# Reading a nanobody interface, swap by swap

The target is a DUF493 domain-containing protein from Succinivibrionaceae, possibly one domain of the full protein.

Target sequence: MTTIFEDNKQDKNQPGFKDLMQFPAVVDFRIIIDALEEDGLNKLKAEMNKLTNGQCMEVKGEPRVSSNGKYVSYTLPARVGSAELLKSVYKAVGALPFVKHIL

Starting nanobody: QVQLVESGGGLVQAGGSLRLSCAASESLSSILLMGWFRQAPGPEREFVATIVPRAGSTYYRNSVKGRFTISRDNAKNTVYLQMNNMKPEDTAVYYCAALAPDYDDPPELKDYWGQGTQVTVSS

The predicted pose of the binder on its target:
Amino acid sequence: MTTIFEDNKQDKNQPGFKDLMQFPAVVDFRIIIDALEEDGLNKLKAEMNKLTNGQCMEVKGEPRVSSNGKYVSYTLPARVGSAELLKSVYKAVGALPFVKHIL
Amino acid sequence: QVQLVESGGGLVQAGGSLRLSCAASESLSSILLMGWFRQAPGPEREFVATIVPRAGSTYYRNSVKGRFTISRDNAKNTVYLQMNNMKPEDTAVYYCAALAPDYDDPPELKDYWGQGTQVTVSS
């Protein structure tokens, strides 16, 4: 039986972007959803507000519709209080059935 | 997976200039943050400069402000670091980095790193 723990060495001195970001931060999330989803933007805002404890802001700029009309792209700003929450937004929003991409 | 390829490193005399390039395998619009880190022998890797590719806003380590400029070319999916008035303390391996989601289901936000390019400043 091979070990299920691959490496216990840690890179103690290798900072990344999580160490640079200062929180709270407003992030402009770009989210592409099925254009035919009934009430899709409001469903998206509701999920974002649930994740961010009411810190989702109004859509920024004009929505962009794909050339074939199947998808719509929104820029949805939200204040996030931590790197952990930022990562959770990507995972939770990206898992919604009507969401094609979160960028 | 975002892949990053650095170029432009080399040997330069103090007071000289170099321009680093980092080509991304994906549109810069898919990247939340992009930037440069460096690591000299011994000390930990340190932040140099970052850019928000969608907005163009930038942030710099204090010791490089006024000497280094980060910029982007969205059409080429490339970020640049123009390094002017270089000093021996700028000697390091420079790493391009990006913060971007992966393609897993569900997606995860991850750091992506280039292989690094050596910059050596001689006196």
């Amino acid at each position: 039986m091979t070990t299920i723990f691959e490496d216990n060495k840690q890179d103690k001195n290798q900072p990344g972007f999580k160490d640079l970001m200062q929180f709270p931060a407003v992030v402009d999330f770009r989210i592409i959803i099925d254009a035919l989803e009934e009430d899709g933007l409001n469903k998206l805002k509701a999920e974002m507000n649930k994740l961010t404890n009411g810190q989702c802001m109004e859509v920024k700029g004009e929505p962009r519709v794909s050339s074939n009309g199947k998808y719509v792209s929104y820029t949805l700003p939200a204040r996030v209080g931590s790197a952990e929450l930022l990562k959770s937004v990507y995972k939770a929003v990206g898992a919604l059935p009507f969401v094609k991409h979160i960028l | 997976q975002v892949q990053l390829v650095e170029s432009g490193g080399g040997l330069v005399q103090a007071g000289g200039s170099l321009r680093l390039s980092c080509a991304a395998s994906e549109s810069l619009s898919s990247i939340l943050l992009m930037g440069w880190f460096r690591q000299a022998p011994g000390p930990e890797r340190e932040f140099v400069a970052t850019i928000v590719p969608r907005a163009g806003s930038t942030y710099y380590r204090n010791s490089v402000k006024g000497r280094f400029t980060i910029s982007r070319d969205n059409a080429k999916n490339t970020v640049y670091l123009q390094m002017n008035n270089m000093k021996p303390e700028d000697t390091a391996v420079y790493y391009c980095a990006a913060l971007a989601p992966d393609y897993d289901d569900p997606p995860e936000l991850k750091d992506y790193w280039g292989q690094g390019t050596q910059v050596t400043v001689s006196s």

The target's site combines a loop around Leu20 and Met21, strands carrying Asp28, Arg30 and Leu103, and a helical face bearing Leu86, Tyr90 and Lys91. Numbering runs sequentially along each chain, without an antibody scheme.

All structures and binding effects here are computed, not measured. Each design is compared with the parent, the best design so far, and its swaps carry forward only if it improves on that parent.

## The three binding loops

Problem: What happens to binding if we go with Leu32Ile, Leu33Met and Pro106Gly?

Solution: Predicted binding gets much weaker. In the parent, Leu32 rests against target Val27 and Leu86, Leu33 against target Phe17 and Met21, and Pro106 against target Lys91. The variant cannot be placed reliably, so no single swap can be blamed.

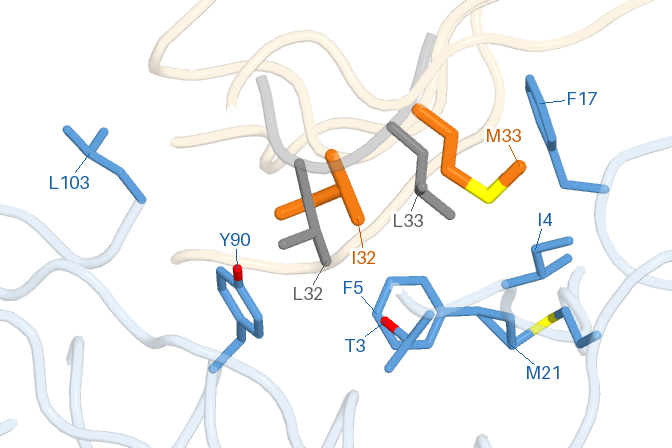
Leu33Met and Leu32Ile near target Phe17, Met21 and Tyr90, with old side chains gray, new ones orange and target residues blue. In every panel, a dashed line is a polar contact in that particular model; only those that persist from model to model count as bonds in the text.

Problem: Is binding gained or reduced with Pro106Ser and Pro107Gly?

Solution: Sharply reduced, the prediction says. These CDR3 prolines lie against target Lys91 and Gly94, and without them no dependable arrangement emerges. Proline restricts the backbone, so losing both may loosen the loop.

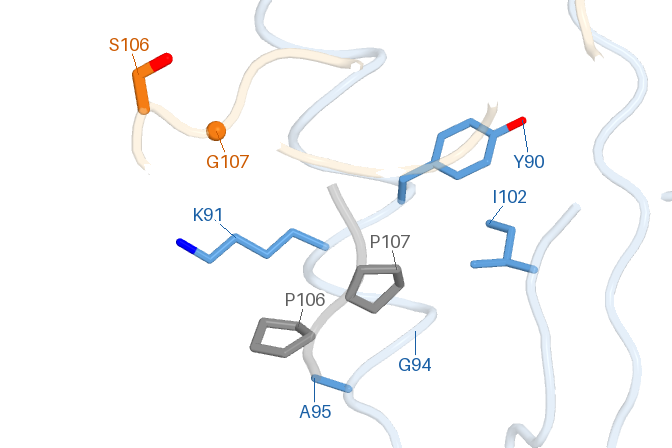
Pro107Gly and Pro106Ser, overlaid on the parent's pose, near target Lys91 and Gly94.

Problem: Does Val52Leu do anything to binding at all?

Solution: Yes, it strengthens predicted binding, and this design becomes the parent. In CDR2, valine has no lasting contact, whereas the longer leucine reaches target Met21, a plausible hydrophobic gain. The binder also shifts: Thr50 gains a hydrogen bond to the backbone of target Leu20, while Leu33 and Phe37 leave target Phe17.

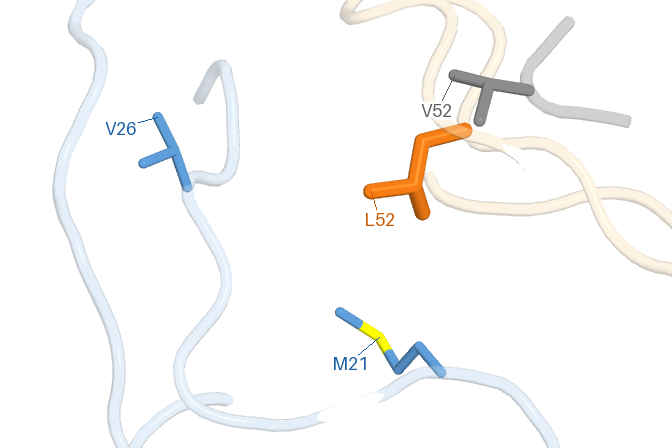
Val52Leu beside target Met21 and Val26.

## CDR3 and the target's N-terminal stretch

Problem: Is binding diminished in the Ala55Ser, Lys110Val and Asp111Glu variant?

Solution: Yes, modelled binding is diminished. Asp111 lies along target Thr3, Ile4 and Phe5, hydrogen-bonding to the Ile4 backbone; glutamate moves to target Phe17 and Leu20. Binder positions 55 and 110 make little or no contact either way. The rearrangement may be costly, but no swap is isolated.

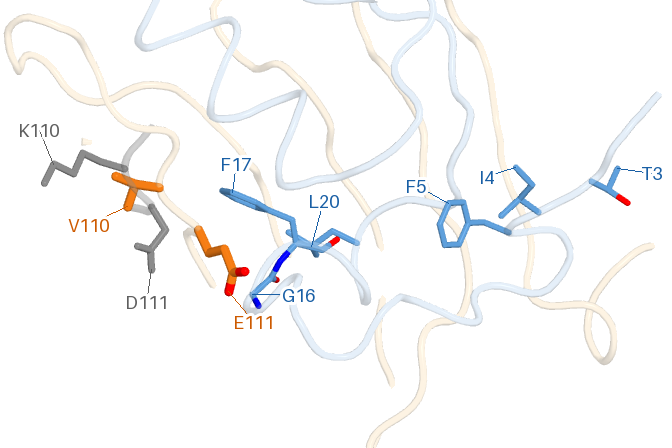
Asp111Glu and Lys110Val with target Ile4, Phe5, Phe17 and Leu20.

Problem: Is binding preserved, improved or reduced following Ser30Asn and Asp111Gln?

Solution: Improved in the prediction, so both swaps enter the parent. Binder position 30 keeps touching target Leu103, Gln111 trades target residues 3 to 5 for Leu20, and binder Ser29 gains a hydrogen bond to target Arg30. An uncharged residue at 111 may suit these greasy surroundings, though either swap could be responsible.

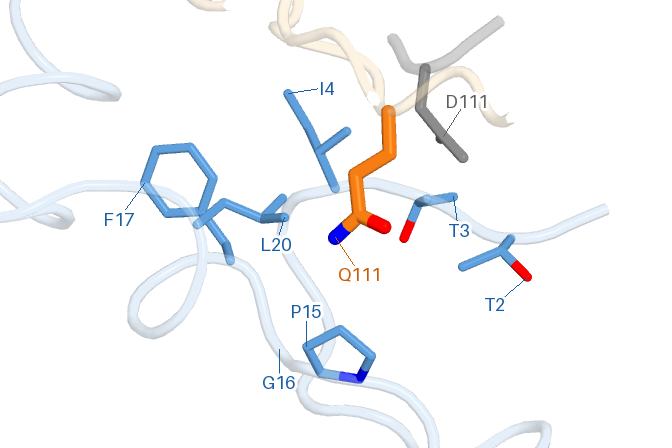
Asp111Gln among target Thr3, Ile4, Phe17 and Leu20.

Problem: What happens to binding with Thr50Phe and Glu108Lys?

Solution: It is predicted to get far weaker. Phe50 presses on target Leu20, which threonine only grazes, while binder Leu99 loses that residue. Position 108 merely brushes the target's N-terminus before and after. Added bulk or the reversed charge could be the cause.

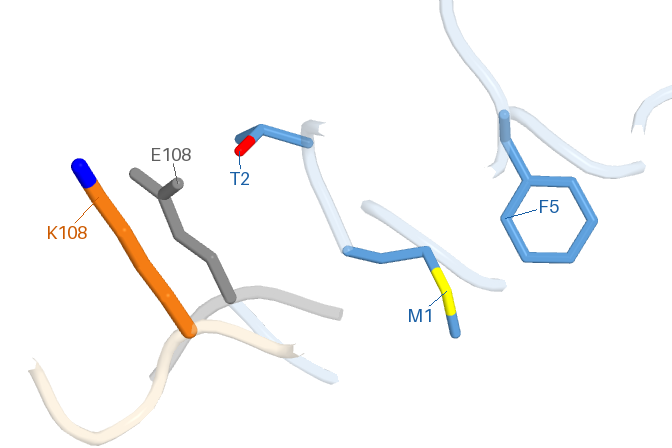
Glu108Lys near target Met1, Thr2 and Phe5.

Problem: Is binding gained or reduced with Pro107Gly alone?

Solution: Neither; computed binding is about the same, and the parent stays. Proline's contacts with target Gly94, His101 and Ile102 give way to a backbone-to-backbone hydrogen bond with target Lys91, apparently an even trade. This hints that the earlier double swap suffers from Pro106Ser or the combination, although the parent differs.

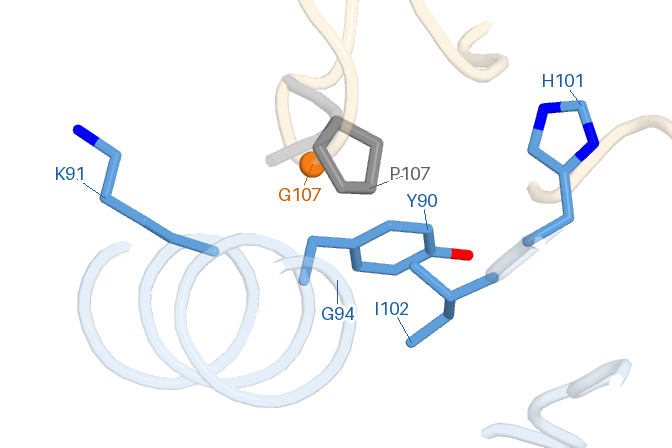
Pro107Gly with target Lys91, Gly94, His101 and Ile102.

Problem: Do Ser29Asp, Leu52Phe and Asp105Ile do anything to binding?

Solution: Yes, they weaken predicted binding. Asp29 exchanges the hydrogen bond to target Arg30 for a salt bridge with target Arg64. Phe52 still meets target Met21, and binder position 105 hardly participates. Binder Pro101 loses target Tyr90, so losses elsewhere may outweigh the new charge pair.

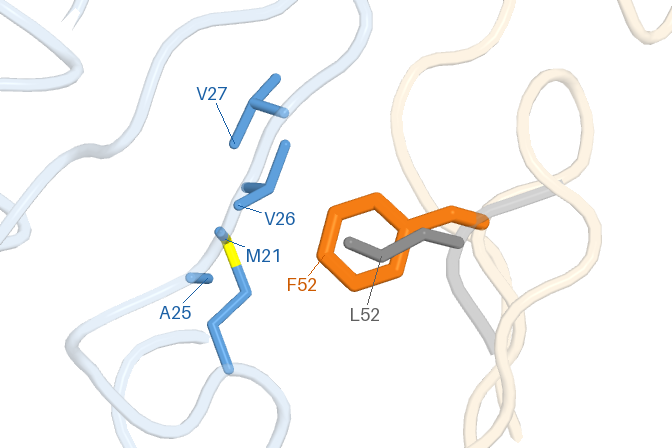
Leu52Phe beside target Met21, Val26 and Val27.

Problem: Is binding diminished in the Asn30Ser, Pro107Gly and Gln111Leu variant?

Solution: No, it is predicted to be enhanced, and all three swaps carry forward. Gly107 again bonds to the backbone of target Lys91, Ser30 eases away from target Leu103, and Leu111 has no stable partner where glutamine touches target Leu20. Since Pro107Gly alone is neutral, the other swaps seem to matter, but the contacts do not show how.

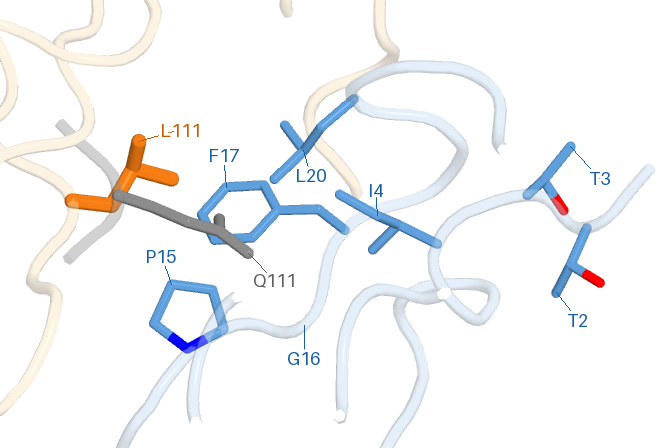
Gln111Leu near target Ile4, Phe17 and Leu20.

Problem: Is binding preserved, improved or reduced following Ser29Phe and Leu111Met?

Solution: Greatly reduced, by computation. Met111 reaches target Phe17 and Leu20, but Phe29 has no hydroxyl to bond with target Arg30 and only skims it. Losing that polar link is a plausible cause, though the swaps are not separated.

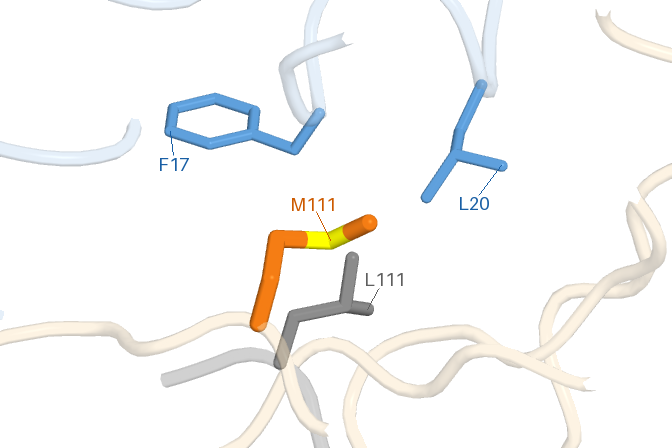
Leu111Met beside target Phe17 and Leu20.

## The helical face and the Met21 loop

Problem: What happens if we go with Leu33Ile and Leu109Phe?

Solution: Nothing really; expected binding is roughly unchanged, and neither swap is kept. Ile33 adds target Phe17 to its contacts with Leu20 and Met21. Phe109 keeps target Tyr90 and adds target Phe5 and Phe17. Perhaps offsetting this, binder Leu32 leaves target Leu86, and Glu108 loses its salt bridge with target Lys91.

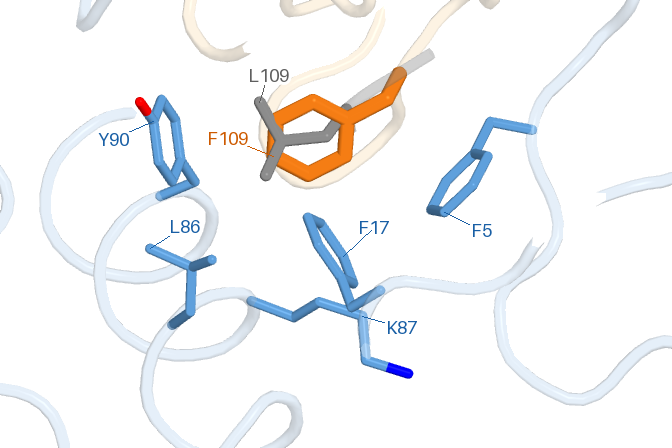
Leu109Phe among target Phe5, Phe17 and Tyr90.

Problem: Is binding gained or reduced with Ser29Tyr, Leu32Ile and Leu111Ile?

Solution: Predicted binding is heavily reduced. Tyr29 leans on target Arg30 without serine's hydrogen bond, and Ile32 holds target Tyr90 but drops Leu86. Ile111 picks up target Asp7, Gly16 and Phe17, which apparently does not compensate.

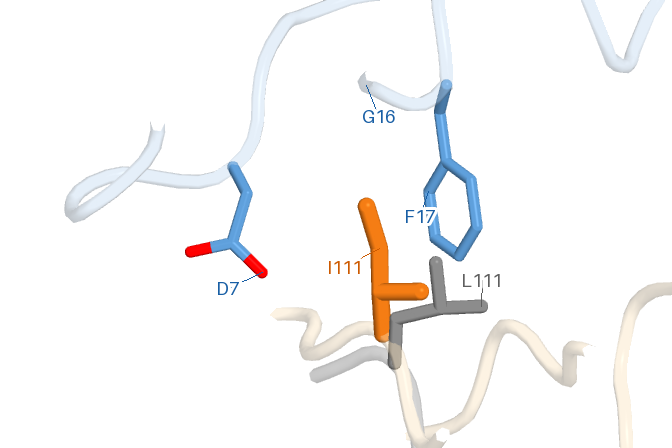
Leu111Ile with target Asp7, Gly16 and Phe17.

Problem: Does Leu52Val do anything to binding at all?

Solution: Yes, it greatly weakens modelled binding. The shorter valine no longer reaches target Met21. Binder Tyr59 loses that methionine too, and Arg54 stops nestling against target Asp28 and Arg30. With single swaps in both directions agreeing, Leu52 appears to help seat its CDR2 neighbors.

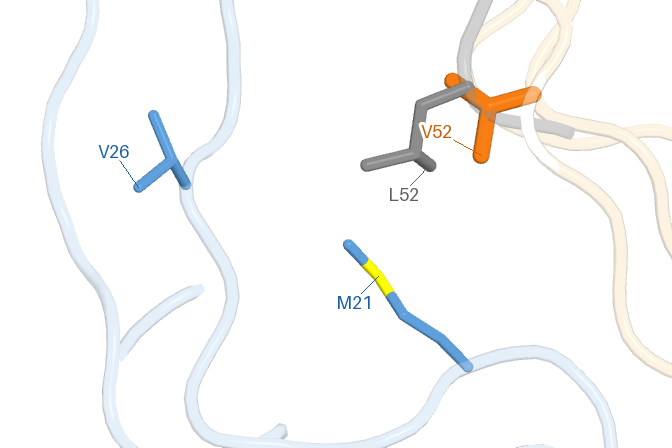
Leu52Val beside target Met21 and Val26.

Problem: Is binding diminished in the Leu32Ile and Thr50Val variant?

Solution: Yes, severely, according to the prediction. Ile32 again loses target Leu86. Valine is about threonine's size and touches target Leu20, but lacks the hydroxyl to bond with its backbone. Both losses may contribute.

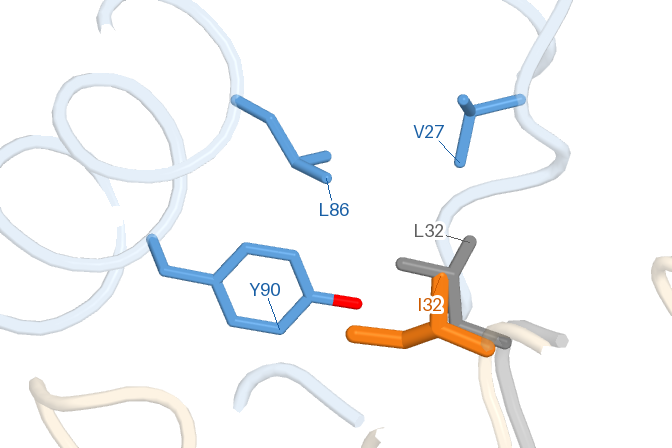
Leu32Ile near target Val27, Leu86 and Tyr90.

## The strands and their surroundings

Problem: Is binding preserved, improved or reduced following Tyr59Phe and Pro101Ser?

Solution: Roughly preserved in the model, so the parent stands. Phe59 retains target Met21 and Gln22, suggesting tyrosine's hydroxyl is dispensable. Ser101 stays on target Tyr90 and trades contact with target Leu103 for a hydrogen bond to the neighboring Ile102 backbone.

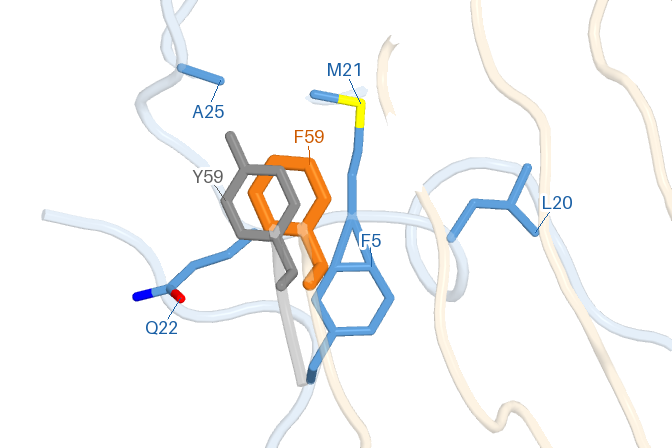
Tyr59Phe with target Leu20, Met21 and Gln22.

Problem: What happens to binding if we go with Arg54Phe?

Solution: Predicted binding falls steeply. Arg54 hydrogen-bonds to the backbones of target Asp28 and Leu103, which a phenyl ring cannot do. Phe54 simply rests on target Arg30, the binder shifts, and its Ser29, Leu32 and Leu33 each lose a contact. Arginine looks like an anchor, despite the target's positive charge nearby.

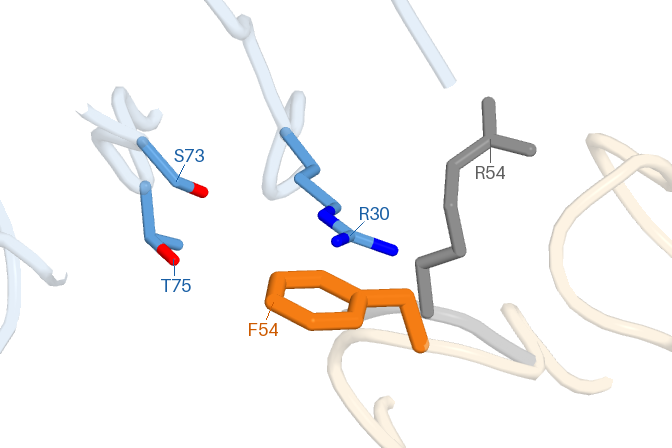
Arg54Phe, with the parent overlaid on the new pose, near target Arg30, Ser73 and Thr75.

Problem: Is binding gained or reduced with Tyr59Gly, Gly107Asn and Leu111Tyr?

Solution: Reduced, as computed. Gly59 has no ring to cover target Met21 and Gln22. Asn107 bonds to the backbone of target Gly94 in place of Lys91, and Tyr111 finds target Leu20. The missing ring is a reasonable suspect, though it is not tested alone.

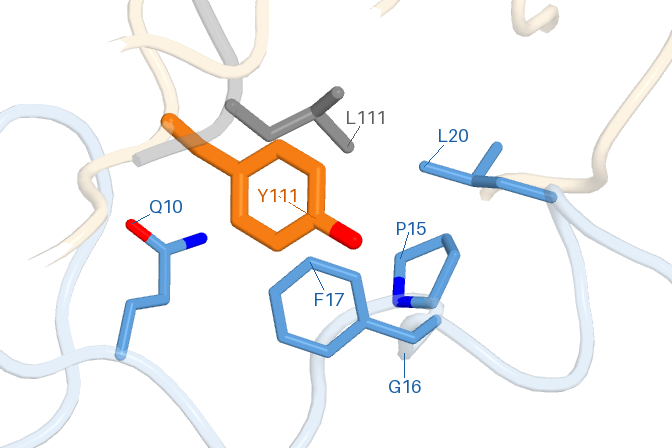
Leu111Tyr near target Pro15, Phe17 and Leu20.

## CDR1 and CDR3 on the helix

Problem: Does Leu32Ile do anything to binding by itself?

Solution: Yes, it weakens predicted binding. Ile32 keeps target Tyr90 but loses Leu86, and binder Leu109 picking up that residue does not rescue the design. Isoleucine branches closer to the backbone than leucine, so shape seems to matter here as well as hydrophobicity.

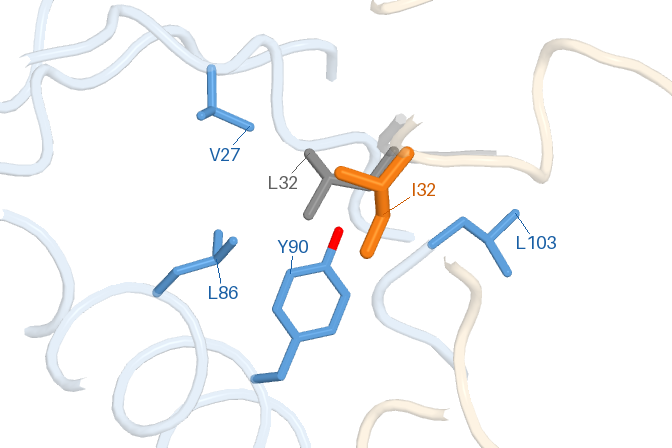
Leu32Ile among target Val27, Leu86, Tyr90 and Leu103.

Problem: Is binding diminished in the Leu32Tyr and Leu109Trp variant?

Solution: Yes, it is predicted to be drastically diminished. Both parent leucines touch target Tyr90, and Leu32 also meets target Leu86. Two large rings may overcrowd this shared patch, but there is no trustworthy structure of the variant complex to confirm it.

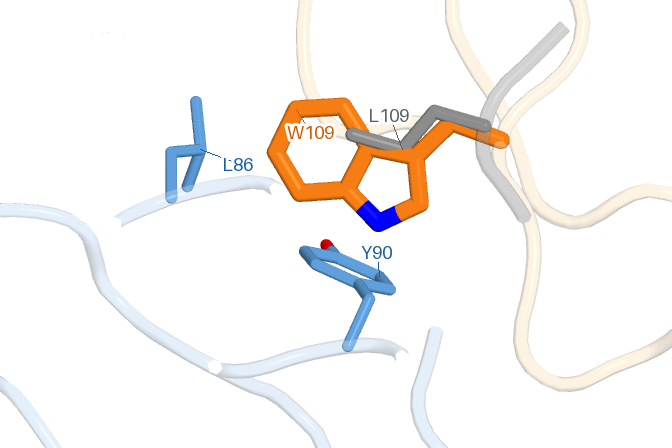
Leu109Trp, overlaid on the parent's pose, beside target Leu86 and Tyr90.

## The whole interface

The best design comes from the Asn30Ser, Pro107Gly and Gln111Leu step, and differs from the start by Val52Leu, Pro107Gly and Asp111Leu. It is predicted to bind far better than the starting nanobody, with a confidently modelled interface.

Final sequence: QVQLVESGGGLVQAGGSLRLSCAASESLSSILLMGWFRQAPGPEREFVATILPRAGSTYYRNSVKGRFTISRDNAKNTVYLQMNNMKPEDTAVYYCAALAPDYDDPGELKLYWGQGTQVTVSS

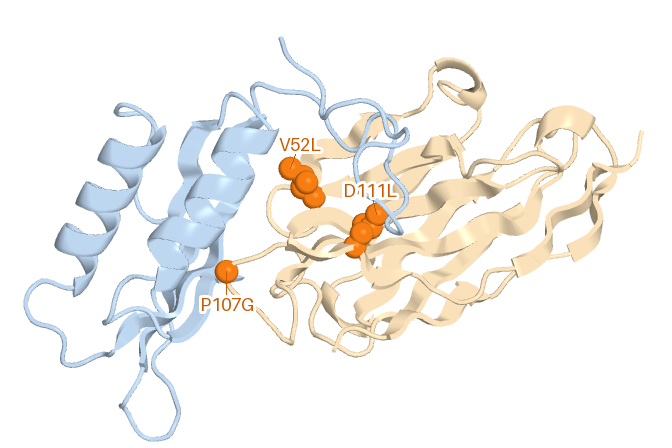
The final complex, with the target pale blue, the binder pale orange and side chains that differ from the start as orange spheres.

At the target's Leu20 to Gln22 loop, the predictions favor hydrophobic cover from binder Leu33, Phe37, Leu52 and a ring at position 59, either tyrosine or phenylalanine, plus a hydrogen bond from Thr50. At the strands, they favor polar groups: binder Arg54 for the backbones of target Asp28 and Leu103, and a small Ser29 for target Arg30. On the helix, they favor binder Leu32 spanning target Leu86 and Tyr90, with binder Pro101 and Leu109 alongside, while binder Gly107 and Glu108 engage target Lys91.

The firmest predicted lessons come from single swaps: avoid valine at binder position 52, isoleucine at 32 and phenylalanine at 54. Combined swaps suggest, less certainly, keeping Pro106 and the hydroxyls at 29 and 50, and not enlarging 32 and 109 together. Extra contacts with the target's N-terminal stretch bring no reliable gain. The predictions favor side chains whose length, branching and hydrogen bonds fit the loop, strands and helix.